Shaping a minibinder against a bacterial zinc-binding protein

The target, a bacterial zinc ABC transporter substrate-binding protein or possibly one domain of it: MIIARNIAAGLKRVDPSNASTYDARYLDYARRLKAAVEKWVKEMAPLRGMKVVTYHKSWPYFARRFGLVVVENVEPRPGIPPSAAHTSRVIQEIKAQKVKVLVMEPYFSRDVPDAIARETGVKVVVMSPSTGGLPGVDSYIAMFDKNIQLLLQAAR

The starting binder, 90 residues long: MSLDEAEKIQEKREKRVVKNEENAKEEQKIIKKSLKGIFKIQKKAEKNGYKDKSVEEIKKEMEKEMKKHGANKYPKVKLLLEVAIEGLLL

Structure prediction before any mutation:
Amino acid sequence: MIIARNIAAGLKRVDPSNASTYDARYLDYARRLKAAVEKWVKEMAPLRGMKVVTYHKSWPYFARRFGLVVVENVEPRPGIPPSAAHTSRVIQEIKAQKVKVLVMEPYFSRDVPDAIARETGVKVVVMSPSTGGLPGVDSYIAMFDKNIQLLLQAAR
Amino acid sequence: MSLDEAEKIQEKREKRVVKNEENAKEEQKIIKKSLKGIFKIQKKAEKNGYKDKSVEEIKKEMEKEMKKHGANKYPKVKLLLEVAIEGLLL
Repeated sequence: MIIARNIAAGLKRVDPSNASTYDARYLDYARRLKAAVEKWVKEMAPLRGMKVVTYHKSWPYFARRFGLVVVENVEPRPGIPPSAAHTSRVIQEIKAQKVKVLVMEPYFSRDVPDAIARETGVKVVVMSPSTGGLPGVDSYIAMFDKNIQLLLQAAR
Repeated sequence: MSLDEAEKIQEKREKRVVKNEENAKEEQKIIKKSLKGIFKIQKKAEKNGYKDKSVEEIKKEMEKEMKKHGANKYPKVKLLLEVAIEGLLL
């Protein structure tokens, strides 16, 4: 989302005297991102409809884009530990719906996710979140490449 | 090089500059109008929680919006708007 808004802002700031000769770096970025998205859509196609649990509500766009079904969150309110009753409900949901993957961010304790994994056999995948920083295009593409490969490996 | 050849080269250069400036103004107008419509479509979809339409349906609406404003006339504008749409839906 934020990279698209940065492209849009850059397009609006093009000097009229130079607008027909767009900065080659923007055009290269656009071509590479378009190719990357096409690749990711193809790679993720076999996983469409796959049920997942996430630690936080951090993945609504990613899940929607690639057709993942988020059935529950371990910590629905960031920074507020889940109750034992909620954790039990997450475990039962994982078992009932045969969830294979639990997705979490790298900055949080694995204690609860690992306990859930021991109880259910779910695979814990640590993915970098799609955050609002202004990384270079290579870092953005590499982040998605890594996250998608981790999901593909876990879903085997 | 004769004076006549130098004058023809300069005249051709000046015509190219004027054409580039005209194209640039039209491109900016297309981009501005297209993005305004695209953001409205995205904002509406977010407000609805994407309940009524799939991501692919929303993408097609956004692509139709930029096409309506003439984005297809300029391949570079089309490419950049398509990438903007993909980024909004990621």

The site is mostly helical. It offers nonpolar side chains such as the target's Leu11, Tyr22, Leu27 and Ala30, along with positive charges at Lys34, Arg64 and Arg65. The binder initially meets it mainly through its second and fourth helices.

All structures and outcomes here are computed predictions, untested by experiment. Each mutant is built on and compared with the template, the best design so far, and mutations are always in the binder.

Will isoleucine in place of Glu46, leucine in place of Ala84 and glutamine in place of Glu86 let the binder engage more strongly?

Prediction: No, less strongly. In the template, Glu46 hydrogen-bonds to target Tyr61, Ala84 grazes target Ala4, and Glu86 forms a salt bridge with target Arg65. The mutant cannot be placed reliably, and no single mutation can be blamed.

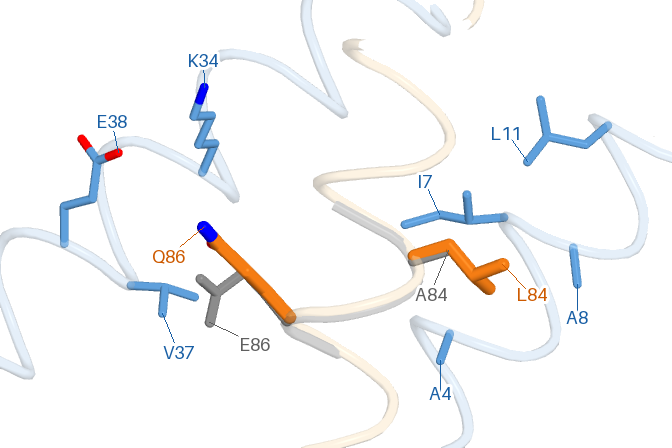
Leucine at 84 and glutamine at 86 near target Ala4 and Val37, with old side chains gray, new ones orange and target residues blue. These views use one predicted model apiece and draw its polar contacts as dashes; the text follows the consensus of the predictions, so the two can differ.

Consider arginine in place of Glu46 and aspartate in place of Glu82. Do they raise, lower or preserve binding?

Prediction: They lower it. One reverses the charge beside target Tyr61, and the other shortens the acid that reaches target Lys34. Either could matter, but the mutant's position is too uncertain to tell.

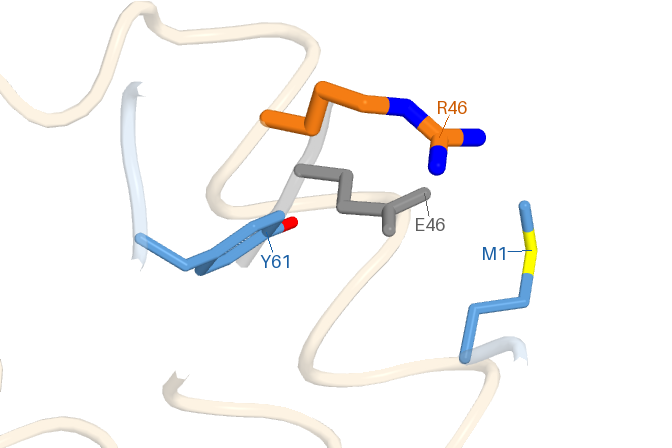
Arginine at 46, with target Met1 and Tyr61.

If we swap in threonine in place of Glu27, valine in place of Ala84 and leucine in place of Glu86, does the binder hold on differently?

Prediction: Yes, its hold weakens. No dependable pose emerges. The acids that paired with target Tyr22 and Arg65 are gone and position 84 is bulkier, effects that cannot be separated here.

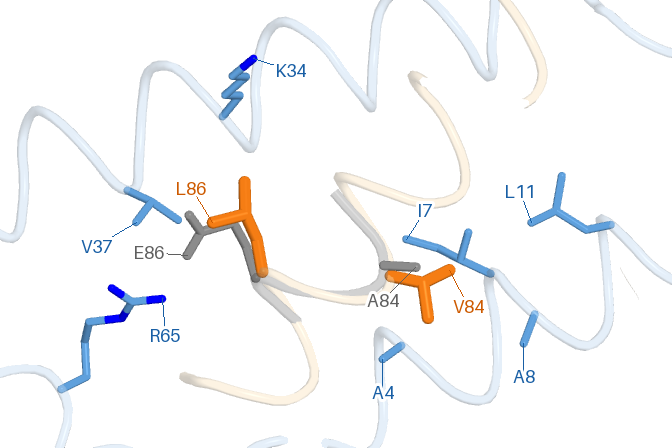
Valine at 84 and leucine at 86, with target Ala4, Val37 and Arg65.

If serine in place of Glu46 were the only difference, would binding remain the same?

Prediction: No, it would decrease. The pose is again uncertain, but this time the second-helix glutamate is isolated. Its combination of reach and hydrogen-bond acceptors may suit target Tyr61, and serine, isoleucine and arginine all lack that combination.

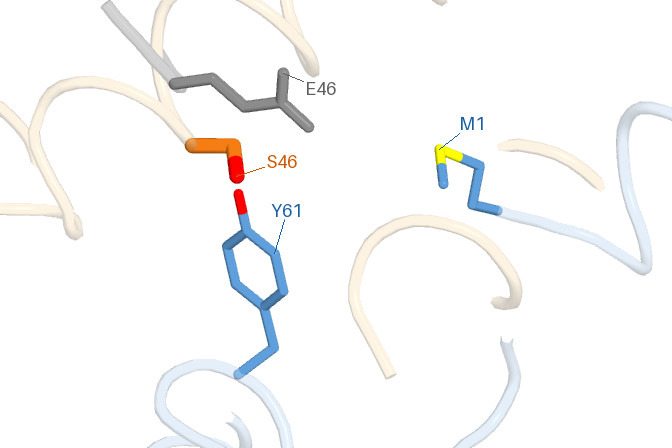
Serine at 46, with target Met1 and Tyr61.

Will isoleucine in place of Met1 make the binder engage more strongly?

Prediction: Yes, more strongly. Neither residue at this end of the chain keeps a steady contact with the target, so contacts do not explain the gain. This mutant becomes the template.

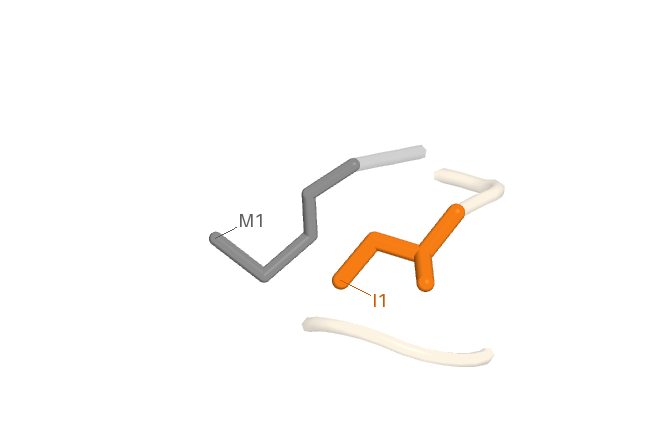
Isoleucine at 1, with the old binder overlaid on the new pose and no target residue close enough to draw.

Consider glycine in place of Tyr50. Does it raise, lower or preserve binding?

Prediction: It lowers it sharply. The loop tyrosine rests against target Arg64, and without it the binder finds no clear placement. Glycine removes that surface and probably loosens the loop too.

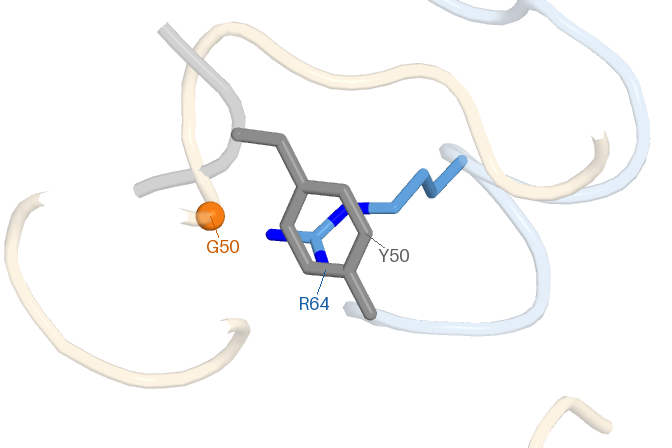
Glycine at 50, with target Arg64.

With alanine in place of Val55, does the binder hold on any differently?

Prediction: Yes, it loses some hold. This third-helix valine lies against target Arg64 and Arg65. Alanine may cover their nonpolar stems less well in this template, though there is no reliable pose to confirm it.

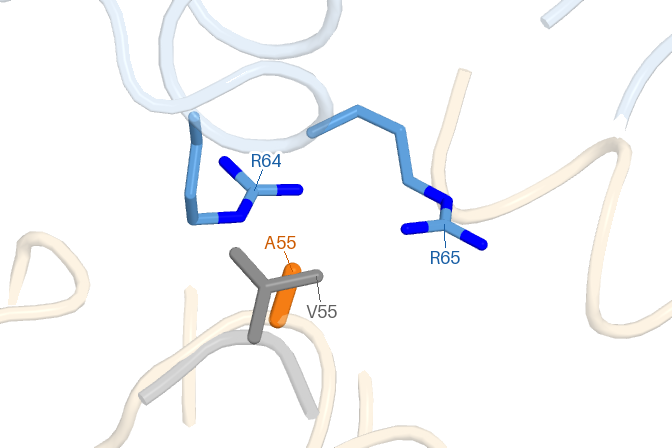
Alanine at 55, with target Arg64 and Arg65.

If lysine in place of Ile31 were the only change, would binding stay the same?

Prediction: No, it would fall steeply. The second-helix isoleucine sits against target Leu11, and the mutant has no trustworthy pose. A charge is probably costly in such a greasy contact.

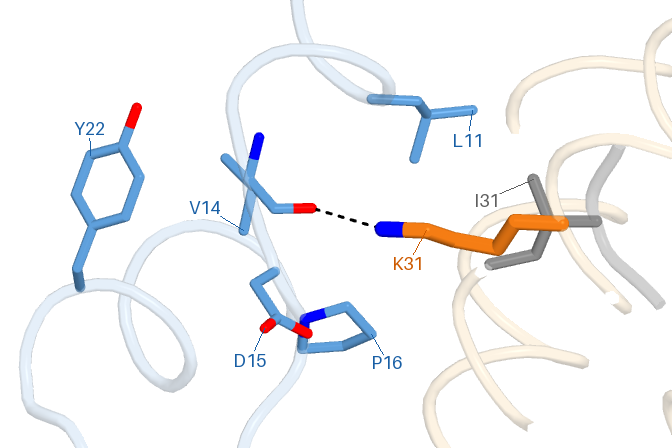
Lysine at 31, with target Leu11, Val14 and Tyr22.

Will aspartate in place of Glu56 and glutamate in place of Ile58 strengthen engagement?

Prediction: Yes, the binder engages more strongly. On the third helix, Asp56 gives up the template's salt bridge to target Arg65, while position 58, previously without a steady partner, gains one to target Arg64. Binder Gln42 also meets target Met1, and binder Glu46 regains its hydrogen bond to target Tyr61. An extra acid plausibly suits this basic patch. Both mutations are kept.

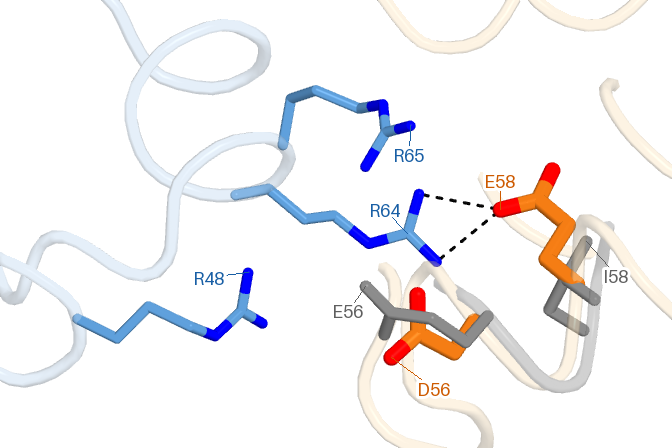
Aspartate at 56 and glutamate at 58, with target Arg48, Arg64 and Arg65.

Consider leucine in place of Glu82. Is binding raised, lowered or preserved?

Prediction: Greatly lowered. Leucine cannot make the fourth helix's salt bridge to target Lys34, and the binder's placement becomes uncertain. Together with the earlier aspartate mutant, this suggests that charge, and perhaps reach, matters here.

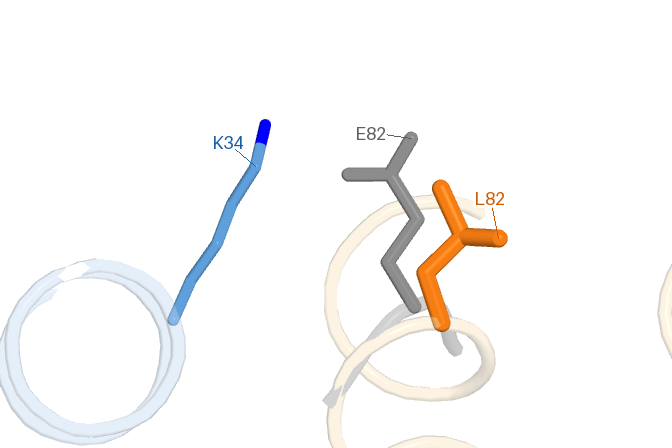
Leucine at 82, with target Lys34.

If we put leucine in place of Gln10 and alanine in place of both Val55 and Val83, does the hold change?

Prediction: Yes, the binder holds on far better. Position 10 has no steady contact before or after. Ala55 still lies against target Arg64 and Arg65, and binder Asp56 gains a salt bridge to the latter. Ala83 keeps target Ala30 but gives up target Ile7, Leu33 and Lys34. Smaller side chains may let the helices settle better, yet Ala55 alone hurt earlier, so the credit cannot be assigned. All three enter the template.

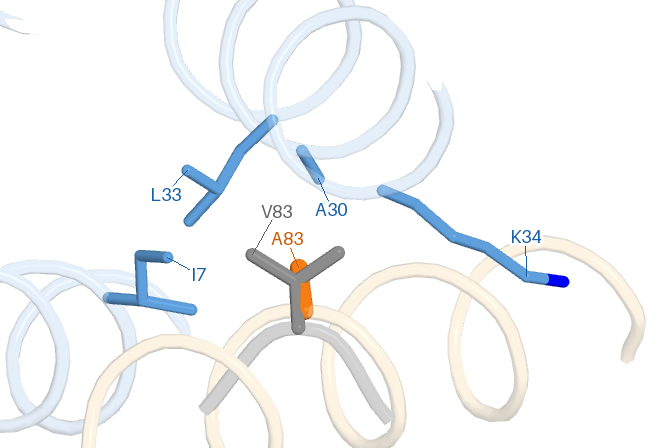
Alanine at 83, with target Ile7, Ala30, Leu33 and Lys34.

If serine in place of Glu27 were the only difference, would binding remain the same?

Prediction: Yes, about the same. Hydrogen bonds to target Ser20 and Tyr22 give way to a glancing touch on that tyrosine. Water may compete for these bonds, making them worth little. The template is unchanged.

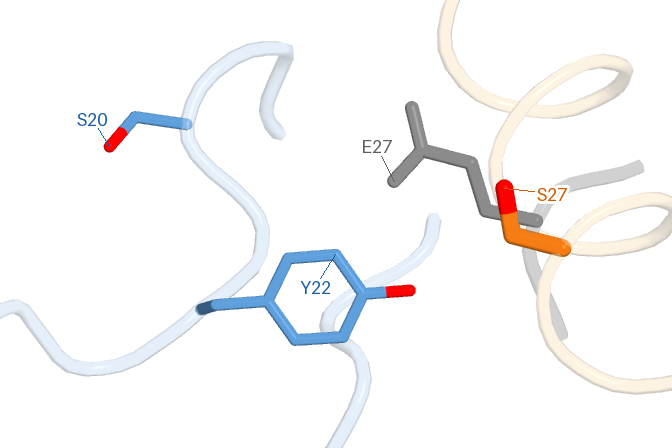
Serine at 27, with target Ser20 and Tyr22.

Will tyrosine in place of both Glu21 and Leu80 let the binder engage more strongly?

Prediction: No, less strongly. In a binder loop, Tyr21 rests on target Pro16 and Ser17, where glutamate only brushed the proline. Tyr80 keeps leucine's contacts with target Leu11, Tyr22, Tyr26 and Leu27, adding target Ile7 and hydrogen bonds to the target backbone. The added contacts do not explain the loss, though the larger ring may crowd its pocket.

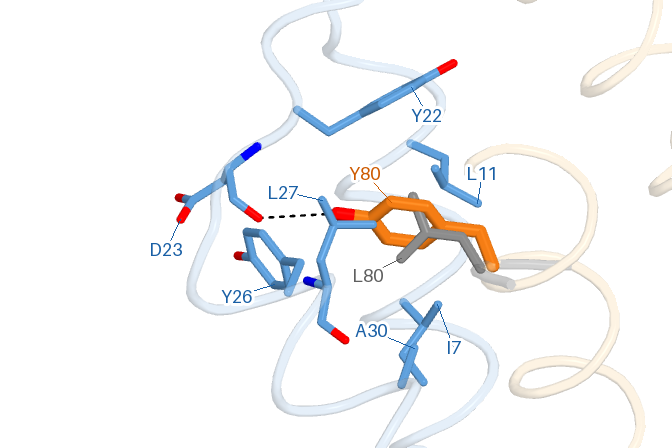
Tyrosine at 80, with target Ile7, Leu11, Tyr22, Tyr26 and Leu27.

Consider lysine in place of Leu79. Does it raise, lower or preserve binding?

Prediction: It lowers it severely. The fourth-helix leucine covers target Ala30 and Arg31, whereas lysine hardly reaches the alanine. Lost packing and a positive charge near the arginine probably outweigh a new contact between binder Val77 and target Tyr22.

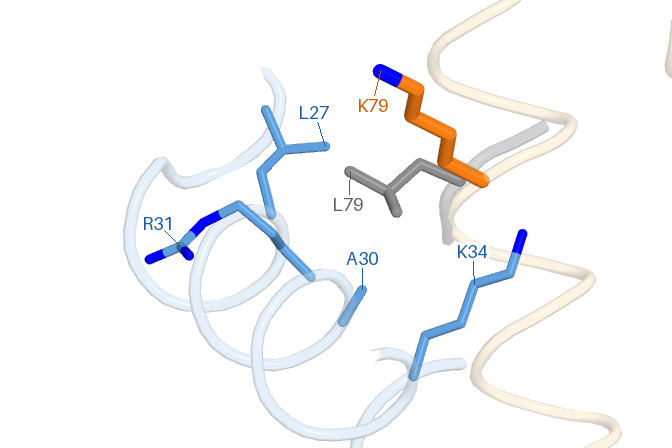
Lysine at 79, with target Leu27, Ala30, Arg31 and Lys34.

With valine in place of Glu27, does the binder hold on differently?

Prediction: Not really; much as before. Valine loses the hydrogen bonds and only skims target Val14, Ala19 and Tyr22, while binder Val77 meets that tyrosine. Position 27 again looks tolerant, and the template keeps its glutamate.

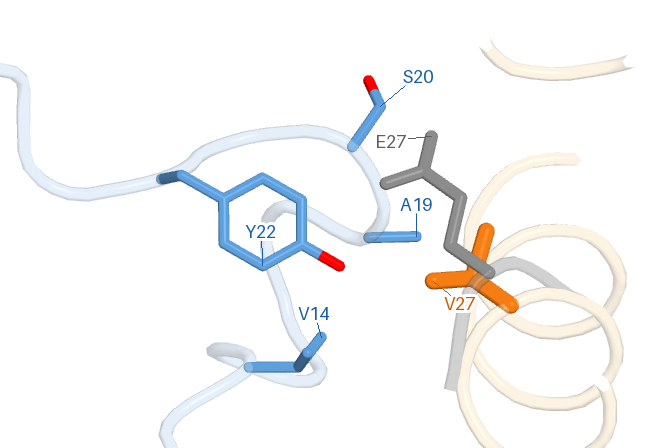
Valine at 27, with target Val14, Ala19, Ser20 and Tyr22.

If glutamate in place of Gln42, serine in place of Lys76 and phenylalanine in place of Leu79 were the only differences, would binding stay the same?

Prediction: No, it would decrease greatly. Glu42 makes fuller contact with target Met1, Ser76 keeps target Tyr22 but loses target Leu27, and Phe79 adds target Lys34 to leucine's partners. Further contacts appear elsewhere. Lost packing at 76 or awkward bulk at 79 could be responsible, but neither is isolated.

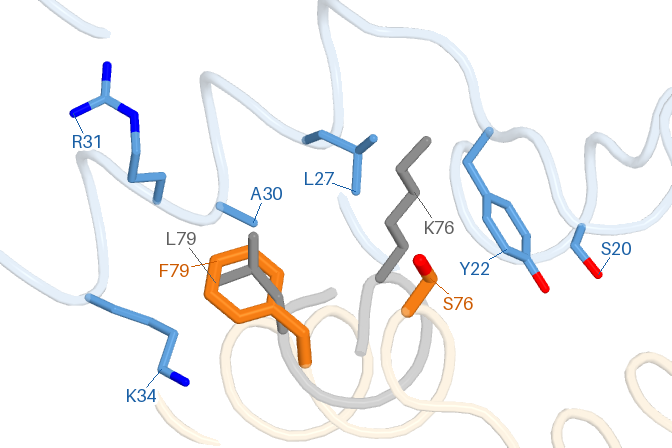
Phenylalanine at 79 and serine at 76, with target Tyr22, Leu27, Ala30, Arg31 and Lys34.

Will isoleucine in place of Glu14 let the binder engage more strongly?

Prediction: Yes, more strongly. Neither residue steadily touches the target, but the pose shifts and brings in the first helix: binder Leu10, Arg13 and Arg16 meet target Leu11, Tyr26 and Tyr22, respectively. Binder Ile31 leaves target Leu11, and target Tyr22 loses its hydrogen bond with binder Glu27 and its contact with binder Lys76. The effect appears indirect, and the mutation is kept.

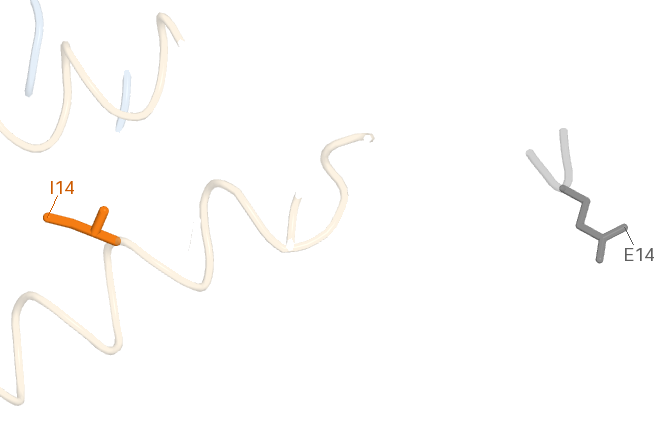
Isoleucine at 14, with the old binder overlaid on the new pose and no target residue near enough to draw.

That mutant is the best overall, predicted to be far better than the start, with a confidently modelled interface. It carries Ile1, Leu10, Ile14, Ala55, Asp56, Glu58 and Ala83.

Its sequence: ISLDEAEKILEKRIKRVVKNEENAKEEQKIIKKSLKGIFKIQKKAEKNGYKDKSADEEKKEMEKEMKKHGANKYPKVKLLLEAAIEGLLL

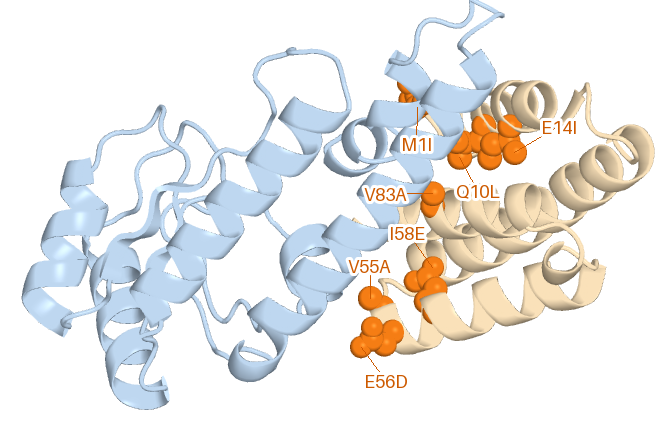
The final complex, with the target pale blue, the binder pale orange and side chains that differ from the start as orange spheres.

What does this target want? The predictions favor acids facing its positive charges: binder Glu82 at target Lys34 and, with less direct support, binder Asp56, Glu58 and Glu86 around target Arg64 and Arg65. They also favor keeping the binder's Glu46 and aromatic Tyr50.

On the nonpolar face, they favor modest aliphatic side chains, with binder Leu79, Leu80 and Ala83 over target Tyr26, Leu27 and Ala30. In the final pose, binder Leu10, Arg13 and Val17 extend that coverage and binder Leu90 meets target Trp40 and Phe144, though none was tested alone. Binder position 27 looks forgiving. The predictions argue against lysine at 31 or 79, glycine at 50, leucine at 82, and adding aromatic bulk merely to gain contacts.